# Mutating a helical minibinder against ribosome-binding factor A

The target was ribosome-binding factor A from an unclassified Pelagibacteraceae bacterium, possibly just one domain of it: MDNKPSFRTKKVELSIKRLVSEYLVTQKDYLLKFPTVRFEITEVKVSKDLRFAKIYLIHNISEEDFKEFNKLYLREIQSLIARTLTSKYTPKISLIFDESFQESLKVQSLLDKL

The starting binder had 69 residues: HEEELTEEEREEERERQRAVRFLRRRARILNRRLRRVYDNPDASEEEYDSVVSGFRSVADALEEIIRAQ

Structure prediction before any mutation:
């Protein structure tokens, strides 16, 4: 059987999603700077070579505040993943506002009013 | 209040209802496209941006329908 990248990437994607979701729920130091923020991870994509991971999420803060959140906490999240993944690879992560998913929620909200 | 509705007013309401049905169907298609973008790890930024633009267009049209009522 050929070694399909999608199986390997899928496993890493699910692990990263779990780790980051747990970090955002349990580690609340960021609430001192962003007291009302809520994050929800919508999707994790890992590159075929397992070197990069895009973490899509939605939030209720400004783009400026999200950039500041990344500046303050991205390195800590990256370190958590590096320490916790049991493999010889650790993708370099980025946190991305999931604009498409956010717009889809807005569309559904508008449809519910009709 | 049916005796005060003209055929023109009935046609306008039917057109509005068709527009809402079309927008519901387009939203379903866009949701499927978004899932395909997620499920393809090498999906282009252009494909993602197209889905964003599609949802925005649907939202704008729905807002106009709501405001016109």
């Amino acid at each position: 059987m050929d070694n399909k990248p999608s199986f390997r990437t899928k496993k890493v994607e699910l692990s990263i999603k779990r780790l980051v979701s747990e970090y955002l729920v349990t580690q609340k130091d960021y609430l001192l700077k962003f007291p009302t923020v809520r994050f929800e991870i919508t999707e994790v994509k890992v590159s075929k070579d397992l070197r990069f991971a895009k973490i899509y999420l939605i939030h209720n803060i400004s783009e400026e505040d999200f950039k500041e959140f990344n500046k303050l906490y991205l390195r800590e999240i990256q370190s958590l993943i590096a320490r916790t993944l049991t493999s010889k690879y650790t993708p370099k992560i980025s946190l991305i506002f999931d604009e498409s998913f956010q717009e889809s929620l807005k569309v559904q909200s508008l449809l519910d009013k009709l | 209040h049916e005796e005060e509705l003209t055929e023109e007013e009935r046609e306008e309401e039917r057109e509005r209802q068709r527009a809402v049905r079309f927008l519901r169907r387009r939203a379903r298609i866009l949701n499927r496209r978004l899932r395909r973008v997620y499920d393809n790890p090498d999906a282009s930024e252009e494909e993602y941006d197209s889905v964003v633009s599609g949802f925005r267009s649907v939202a704008d049209a729905l807002e106009e329908i709501i405001r016109a009522q």

The site included a target helix running from polar Glu99, Ser100 and Glu103 to hydrophobic Val107, Leu110 and Leu111, with Leu114 just beyond. Nearby target strands and loops carried Glu43, Lys45, Lys48, Lys54, Tyr56 and Asp98. The binder faced this surface with two helices joined by a loop.

All structures and binding effects here were computed, not measured. Each variant was made from the parent, meaning the best design up to that point.

## V52T

Binder Val52, in the second helix, rested against target Glu99 and Ser100. Threonine came out ahead in the prediction, and this variant became the parent. Thr52 touched the same residues, while binder Arg56 stopped packing against target Glu103. A hydroxyl may suit these polar surroundings, but the contacts did not explain the gain.

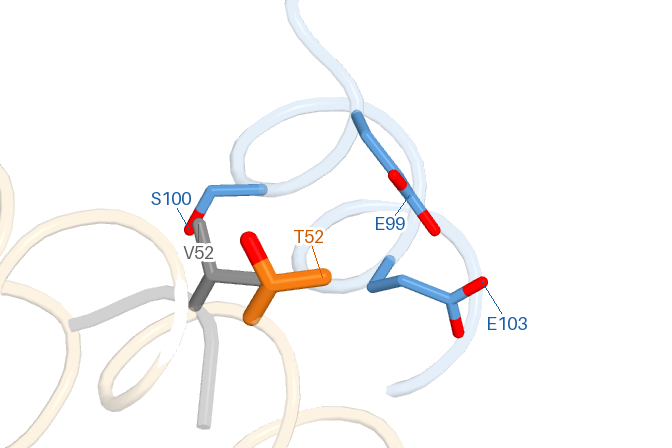
V52T beside target Glu99, Ser100 and Glu103, with the old side chain gray, the new one orange and target residues blue. In every panel, a dashed line is a polar contact in that particular model; the description keeps to bonds found in a majority of the models.

## T52L/R56K/Q69N

Binder Thr52 lay against target Glu99 and Ser100, Arg56 formed salt bridges to target Glu99 and Glu103, and terminal Gln69 grazed target Leu114. Predicted binding was unchanged, so the parent stayed. Leu52 added a backbone hydrogen bond to Ser100, Lys56 bridged only to Glu99 while packing against Glu103, and Asn69 made no lasting contact. Small gains and losses may have cancelled.

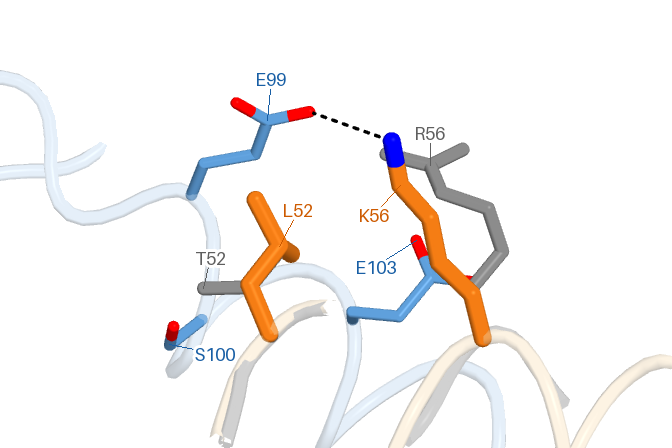
T52L and R56K with target Glu99, Ser100 and Glu103.

## R24I/Y48K/T52Q

Binder Arg24 touched target Leu111. Binder Tyr48 hydrogen-bonded to target Asp98 and the backbone of Glu99 and Ser100, a turn from Thr52. The variant came out far behind in the prediction. Ile24 still reached Leu111 and Gln52 hydrogen-bonded to Glu99, but the new lysine only brushed Ser100. Losing the tyrosine's hydrogen bonds was the likeliest cause, though Y48K was never tried alone.

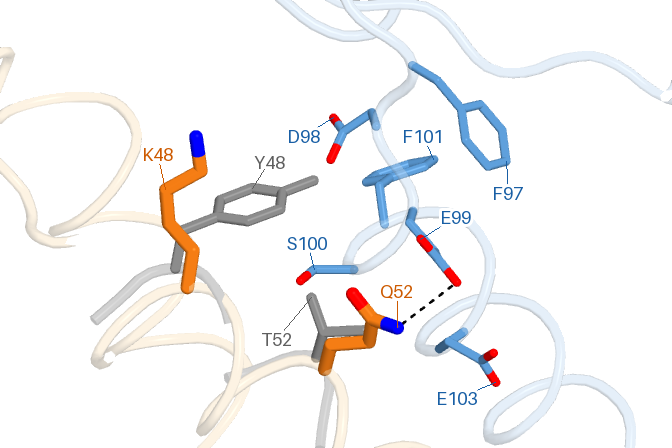
Y48K and T52Q near target Asp98, Glu99 and Ser100.

## F55R

Binder Phe55, midway along the second helix, covered target Glu103, Ser104 and Val107. Arginine was predicted to be deleterious. It hydrogen-bonded to target Ser100 but lost Val107, while binder Asp39 gained a salt bridge to target Lys45. The polar gains apparently could not replace a ring at the edge of the hydrophobic patch.

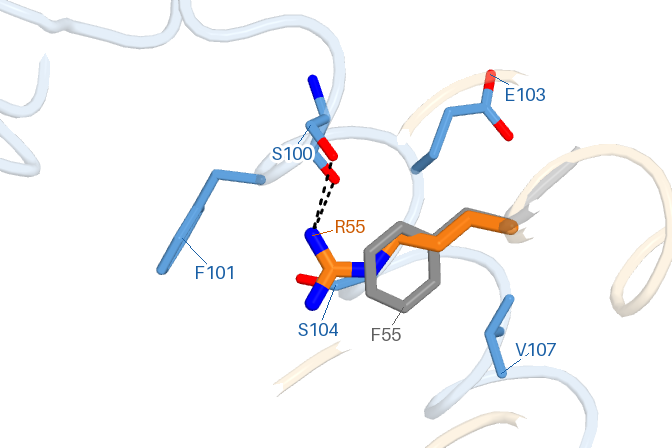
F55R among target Ser100, Glu103, Ser104 and Val107.

## N40D/E45D/R56K

Binder Asn40, in the loop, and Glu45, early in the second helix, had no stable partners, while Arg56 paired with target Glu99 and Glu103. Predicted binding was improved, and all three mutations were carried forward. Asp40 made a backbone hydrogen bond to target Lys45, Asp45 formed a salt bridge to target Lys54, and Lys56 kept the Glu99 bridge. The aspartates plausibly helped by engaging this lysine-rich region, but none of the mutations was isolated.

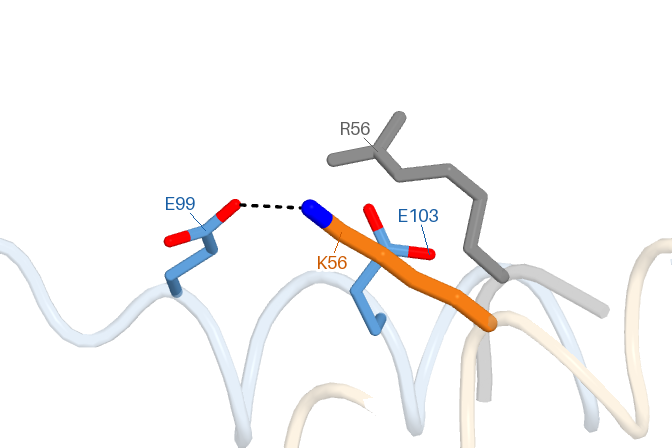
R56K facing target Glu99 and Glu103.

## D40N/T52N/L62M

Binder Asp40 bonded to target Lys45, Thr52 met target Glu99 and Ser100, and Leu62 sat on target Val107, Leu110 and Leu111. The predicted effect was strongly negative. Both Asn40 and binder Val37 lost their backbone hydrogen bonds to Lys45, whereas Asn52 gained hydrogen bonds and Met62 kept the leucine's partners. A loosened loop was one plausible cause, though a poorer fit at 52 or 62 could have contributed.

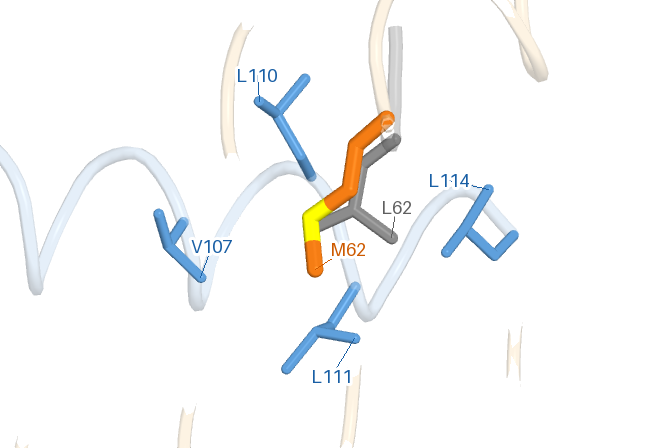
L62M against target Val107, Leu110, Leu111 and Leu114.

## P41S

Pro41 in the binder's loop leaned on target Lys48. Serine was predicted to be neutral and was not kept. It only skimmed target Lys45, Ser47 and Lys48, suggesting that the proline's packing mattered little.

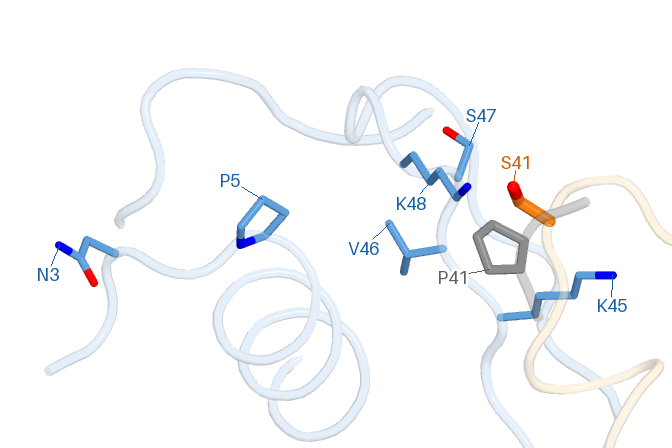
P41S near target Lys45, Ser47 and Lys48.

## A27S/V37Y/L62I

In the binder's first helix, Ala27 grazed target Val107 and Val37 made a backbone hydrogen bond to target Lys45. Binder Leu62 covered target Val107, Leu110 and Leu111. This variant was predicted to bind better and became the parent.

Tyr37 kept the backbone bond, packed against target Lys45 and Tyr56, and hydrogen-bonded to Tyr56, which binder Tyr38 no longer packed against. Ile62 traded Val107 for target Leu114, and Ser27 stayed peripheral. Binder Asp42 also reached target Lys48, and Thr52 hydrogen-bonded to target Ser100. The tyrosine's added coverage of the strands was a reasonable explanation, although the three mutations shared the credit.

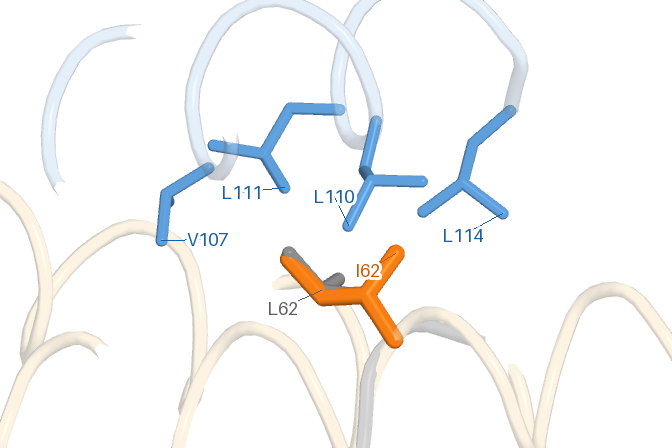
L62I against target Val107, Leu110, Leu111 and Leu114.

## T52F

Binder Thr52 now touched target Glu99 and hydrogen-bonded to Ser100. With phenylalanine, predicted binding was unchanged, and the parent was retained. The ring reached target Glu103, and binder residues 48 and 52 made backbone hydrogen bonds to Ser100, but binder Lys56 lost its Glu99 salt bridge. There seemed to be room for bulk here, with no net reward.

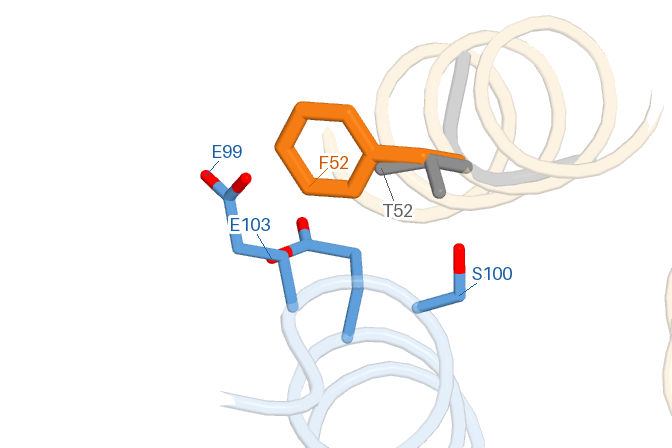
T52F beside target Glu99, Ser100 and Glu103.

## R24P/D45P/I66W

Binder Arg24 touched target Leu111, Asp45 paired with target Lys54, and Ile66 lay across target Leu110, Lys113 and Leu114. Predicted binding was reduced. Pro24 kept its contact, but Pro45 lost the salt bridge, Trp66 lost Leu110, and binder Ile62 lost Leu114. Prolines lack an amide hydrogen and may have strained the helices, while tryptophan may have been too bulky.

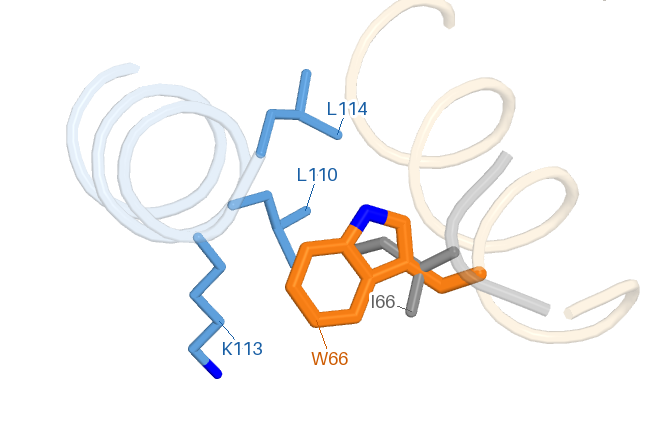
I66W with target Leu110, Lys113 and Leu114.

## R18P/D39E/V51I

Binder Arg18 had no consistent target contact, Asp39 formed a salt bridge to target Lys10, and Val51 brushed target Ser100. The combination was predicted to be neutral and was set aside. Pro18 and Ile51 added no contacts, Glu39 scarcely reached Lys10, and binder Thr52 lost its hydrogen bond to Ser100. Neither lost interaction appeared essential.

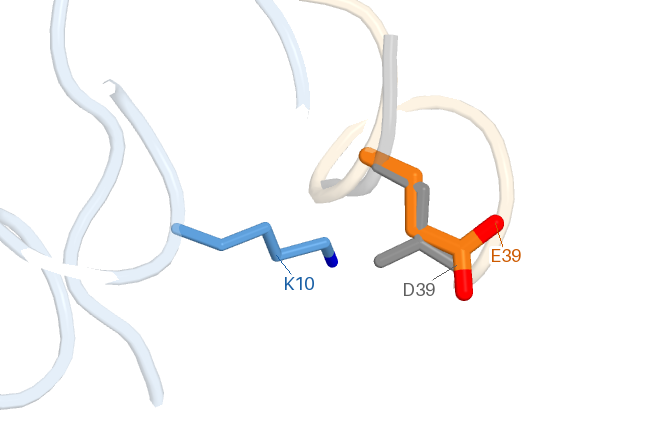
D39E next to target Lys10.

## Y37W/Y38N/Q69V

Binder Tyr37 engaged target Lys45 and Tyr56, Tyr38 lay on target Glu43 and hydrogen-bonded to Asp98, and Gln69 grazed target Leu114. The variant was predicted to bind worse. Trp37 kept the packing without the hydrogen bond to Tyr56, Asn38 exchanged the Asp98 bond for a backbone bond to Lys45, and Val69 had no stable contact. Binder Arg35 also lost its salt bridge to Glu43, and Pro41 left target Lys48. Removing both tyrosines probably weakened the fit over the strands.

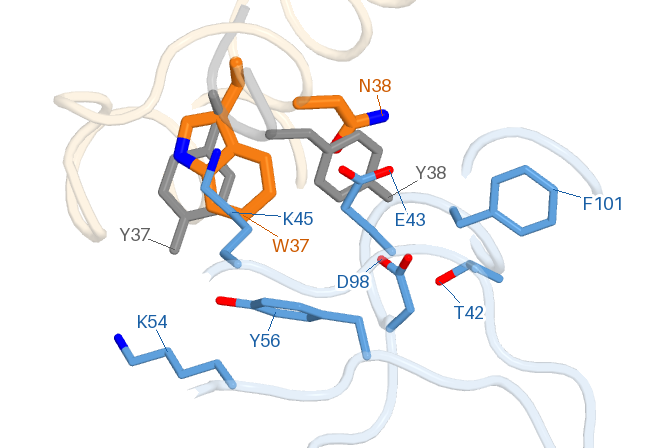
Y37W and Y38N near target Glu43, Lys45, Tyr56 and Asp98.

## Y37R/K56Q/I62Y

Binder Tyr37 met target Lys45 and Tyr56, binder Lys56 paired with target Glu99, and Ile62 nestled among target Leu110, Leu111 and Leu114. Predicted binding was greatly reduced. The binder could not be placed reliably, so no new contacts could be read. Arginine near a target lysine, or tyrosine crowding the leucines, might have been responsible.

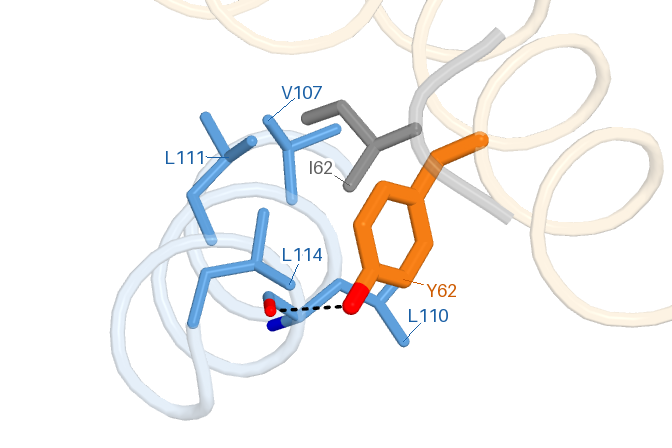
I62Y with target Val107, Leu110, Leu111 and Leu114.

## Y37H/T52Y/V58I

Binder Tyr37 packed against target Lys45 and Tyr56, Thr52 against target Glu99 and Ser100, and Val58 against target Val107. This set came out behind in the prediction. His37 hydrogen-bonded to both partners but no longer packed against them. Tyr52 made the contacts Phe52 had, again with the Glu99 salt bridge lost, and Ile58 kept Val107. Since T52F had been neutral, the smaller ring at 37 was the stronger suspect.

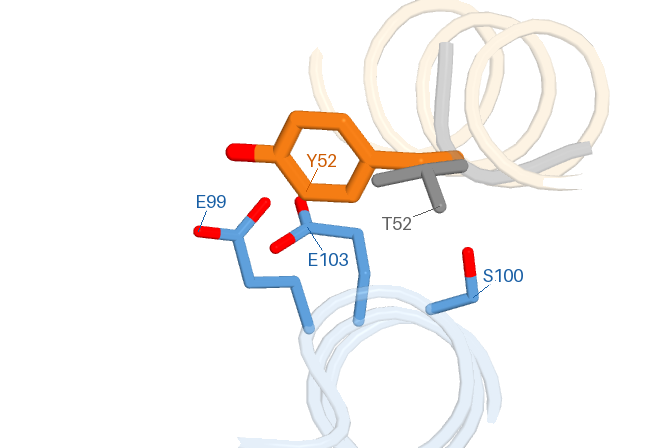
T52Y beside target Glu99, Ser100 and Glu103.

## R24S/Y37Q/V51T

Binder Arg24 rested on target Leu111, Tyr37 on target Lys45 and Tyr56, and Val51 lightly on target Ser100. The predicted effect was negative. Gln37 kept only the backbone bond to Lys45, Ser24 hardly reached Leu111, and Thr51 remained marginal. Lost packing at 37, 24 or both probably accounted for it.

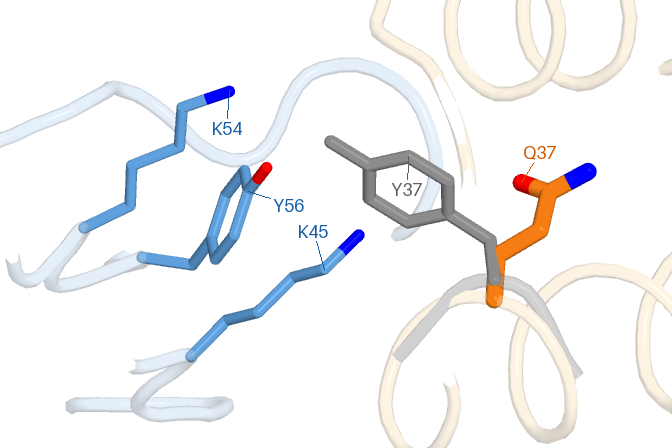
Y37Q near target Lys45, Lys54 and Tyr56.

## R24L/D45E/F55Y

Binder Arg24 touched target Leu111, Asp45 paired with target Lys54, and Phe55 covered target Glu103, Ser104 and Val107. Predicted binding was unchanged, leaving the parent in place. Each replacement kept those contacts, and Tyr55 added target Ser100. Unlike arginine, tyrosine preserved the ring against Val107, which may be why it was tolerated.

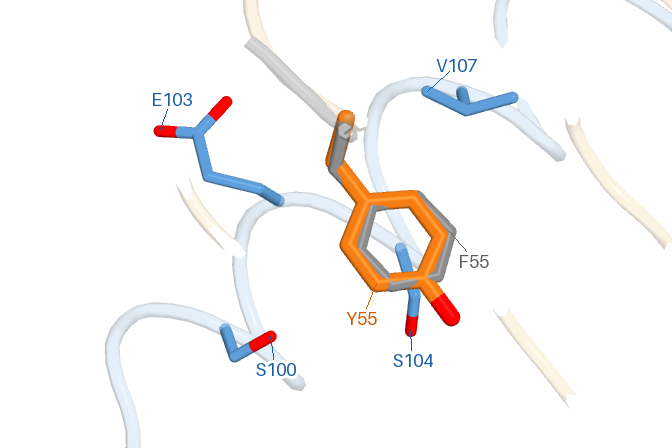
F55Y among target Ser100, Glu103, Ser104 and Val107.

## R24L/T52N/I66N

Binder Arg24 contacted target Leu111, Thr52 target Glu99 and Ser100, and Ile66 target Leu110, Lys113 and Leu114. Together the mutations were predicted to be deleterious. Leu24 held Leu111 and Asn52 hydrogen-bonded to Glu99, but Asn66 retained only a glancing contact with Leu114. Lost hydrophobic packing at 66 was the likely cause, although T52N had also appeared in an earlier losing variant.

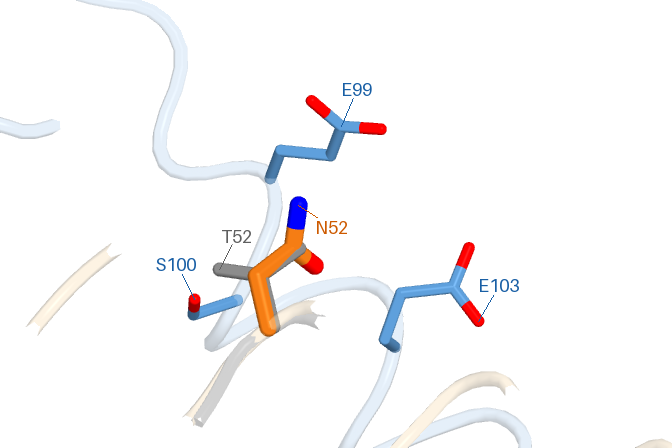
T52N beside target Glu99, Ser100 and Glu103.

## K56L

Binder Lys56 formed a salt bridge to target Glu99 and lay along Glu103. Leucine was predicted to be neutral and was not adopted. It kept the Glu103 packing without the bridge, suggesting that this charge pair contributed little.

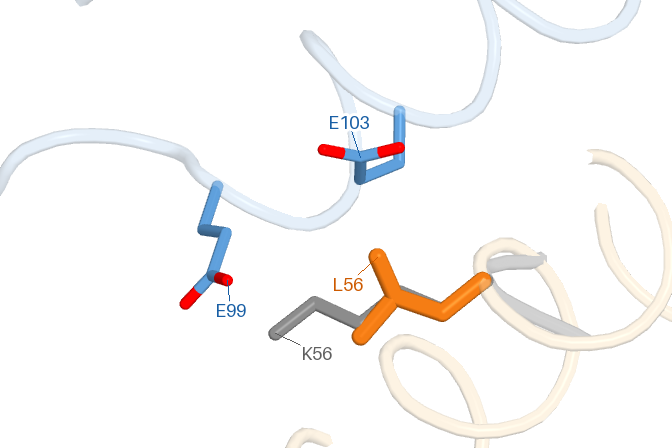
K56L facing target Glu99 and Glu103.

## Y38F/D42Y/Q69R

Binder Tyr38 contacted target Glu43 and Asp98, Asp42 formed a salt bridge to target Lys48, and Gln69 grazed target Leu114. The variant came out level in the prediction, so the parent stayed. Phe38 lost the Asp98 hydrogen bond but packed against target Glu43, Lys45 and Tyr56, while binder Tyr37 stopped packing against Tyr56. Tyr42 still lay on Lys48, and Arg69 remained peripheral. New packing may have offset the lost polar contacts.

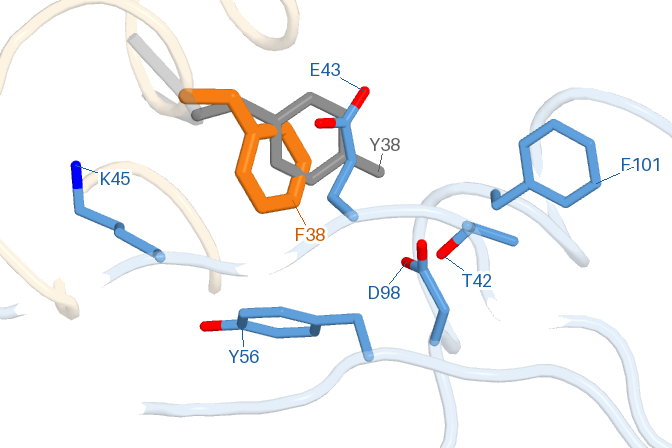
Y38F near target Glu43, Lys45, Tyr56 and Asp98.

## The resulting design

The best design carried A27S/V37Y/N40D/E45D/V52T/R56K/L62I. It had a confidently modelled interface and was predicted to bind far better than the start.

Its sequence was: HEEELTEEEREEERERQRAVRFLRRRSRILNRRLRRYYDDPDASDEEYDSVTSGFKSVADAIEEIIRAQ

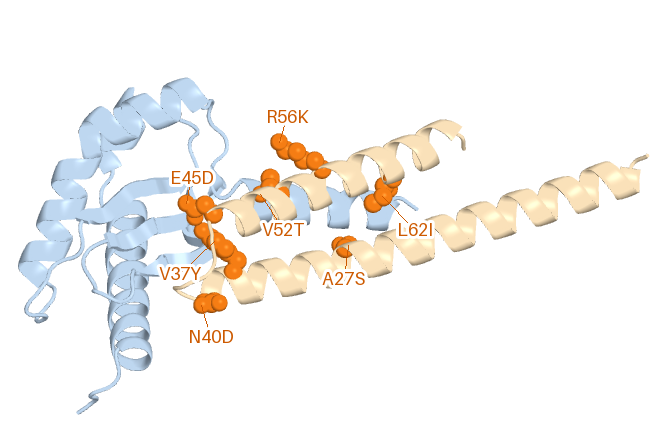
The whole final complex, with the target pale blue, the binder pale orange and side chains that differ from the start as orange spheres.

## What this target wanted from a binder

Along the target helix, the predictions favored aliphatic side chains at binder positions 62 and 66, covering target Leu110, Leu111 and Leu114, and an aromatic ring at binder 55 against target Val107. At the polar end, they favored binder Tyr48, hydrogen-bonded to target Asp98 and the adjoining backbone.

Over the strands, they favored tyrosine at binder 37, which both packed and hydrogen-bonded, a ring at 38, and acidic residues at 40 and 45 near target Lys45 and Lys54. Threonine was preferred to valine at binder 52, where phenylalanine did about as well as threonine. Binder positions 41 and 56 each tolerated a substitution.

The clearest thing to avoid was arginine at binder 55. With less certainty, because the mutations came in groups, the predictions also disfavored replacing binder Tyr37 or Tyr48, putting tyrosine at 62, putting tryptophan or asparagine at 66, and placing prolines at helical interface positions. Extra hydrogen bonds were generally a poor trade for lost packing.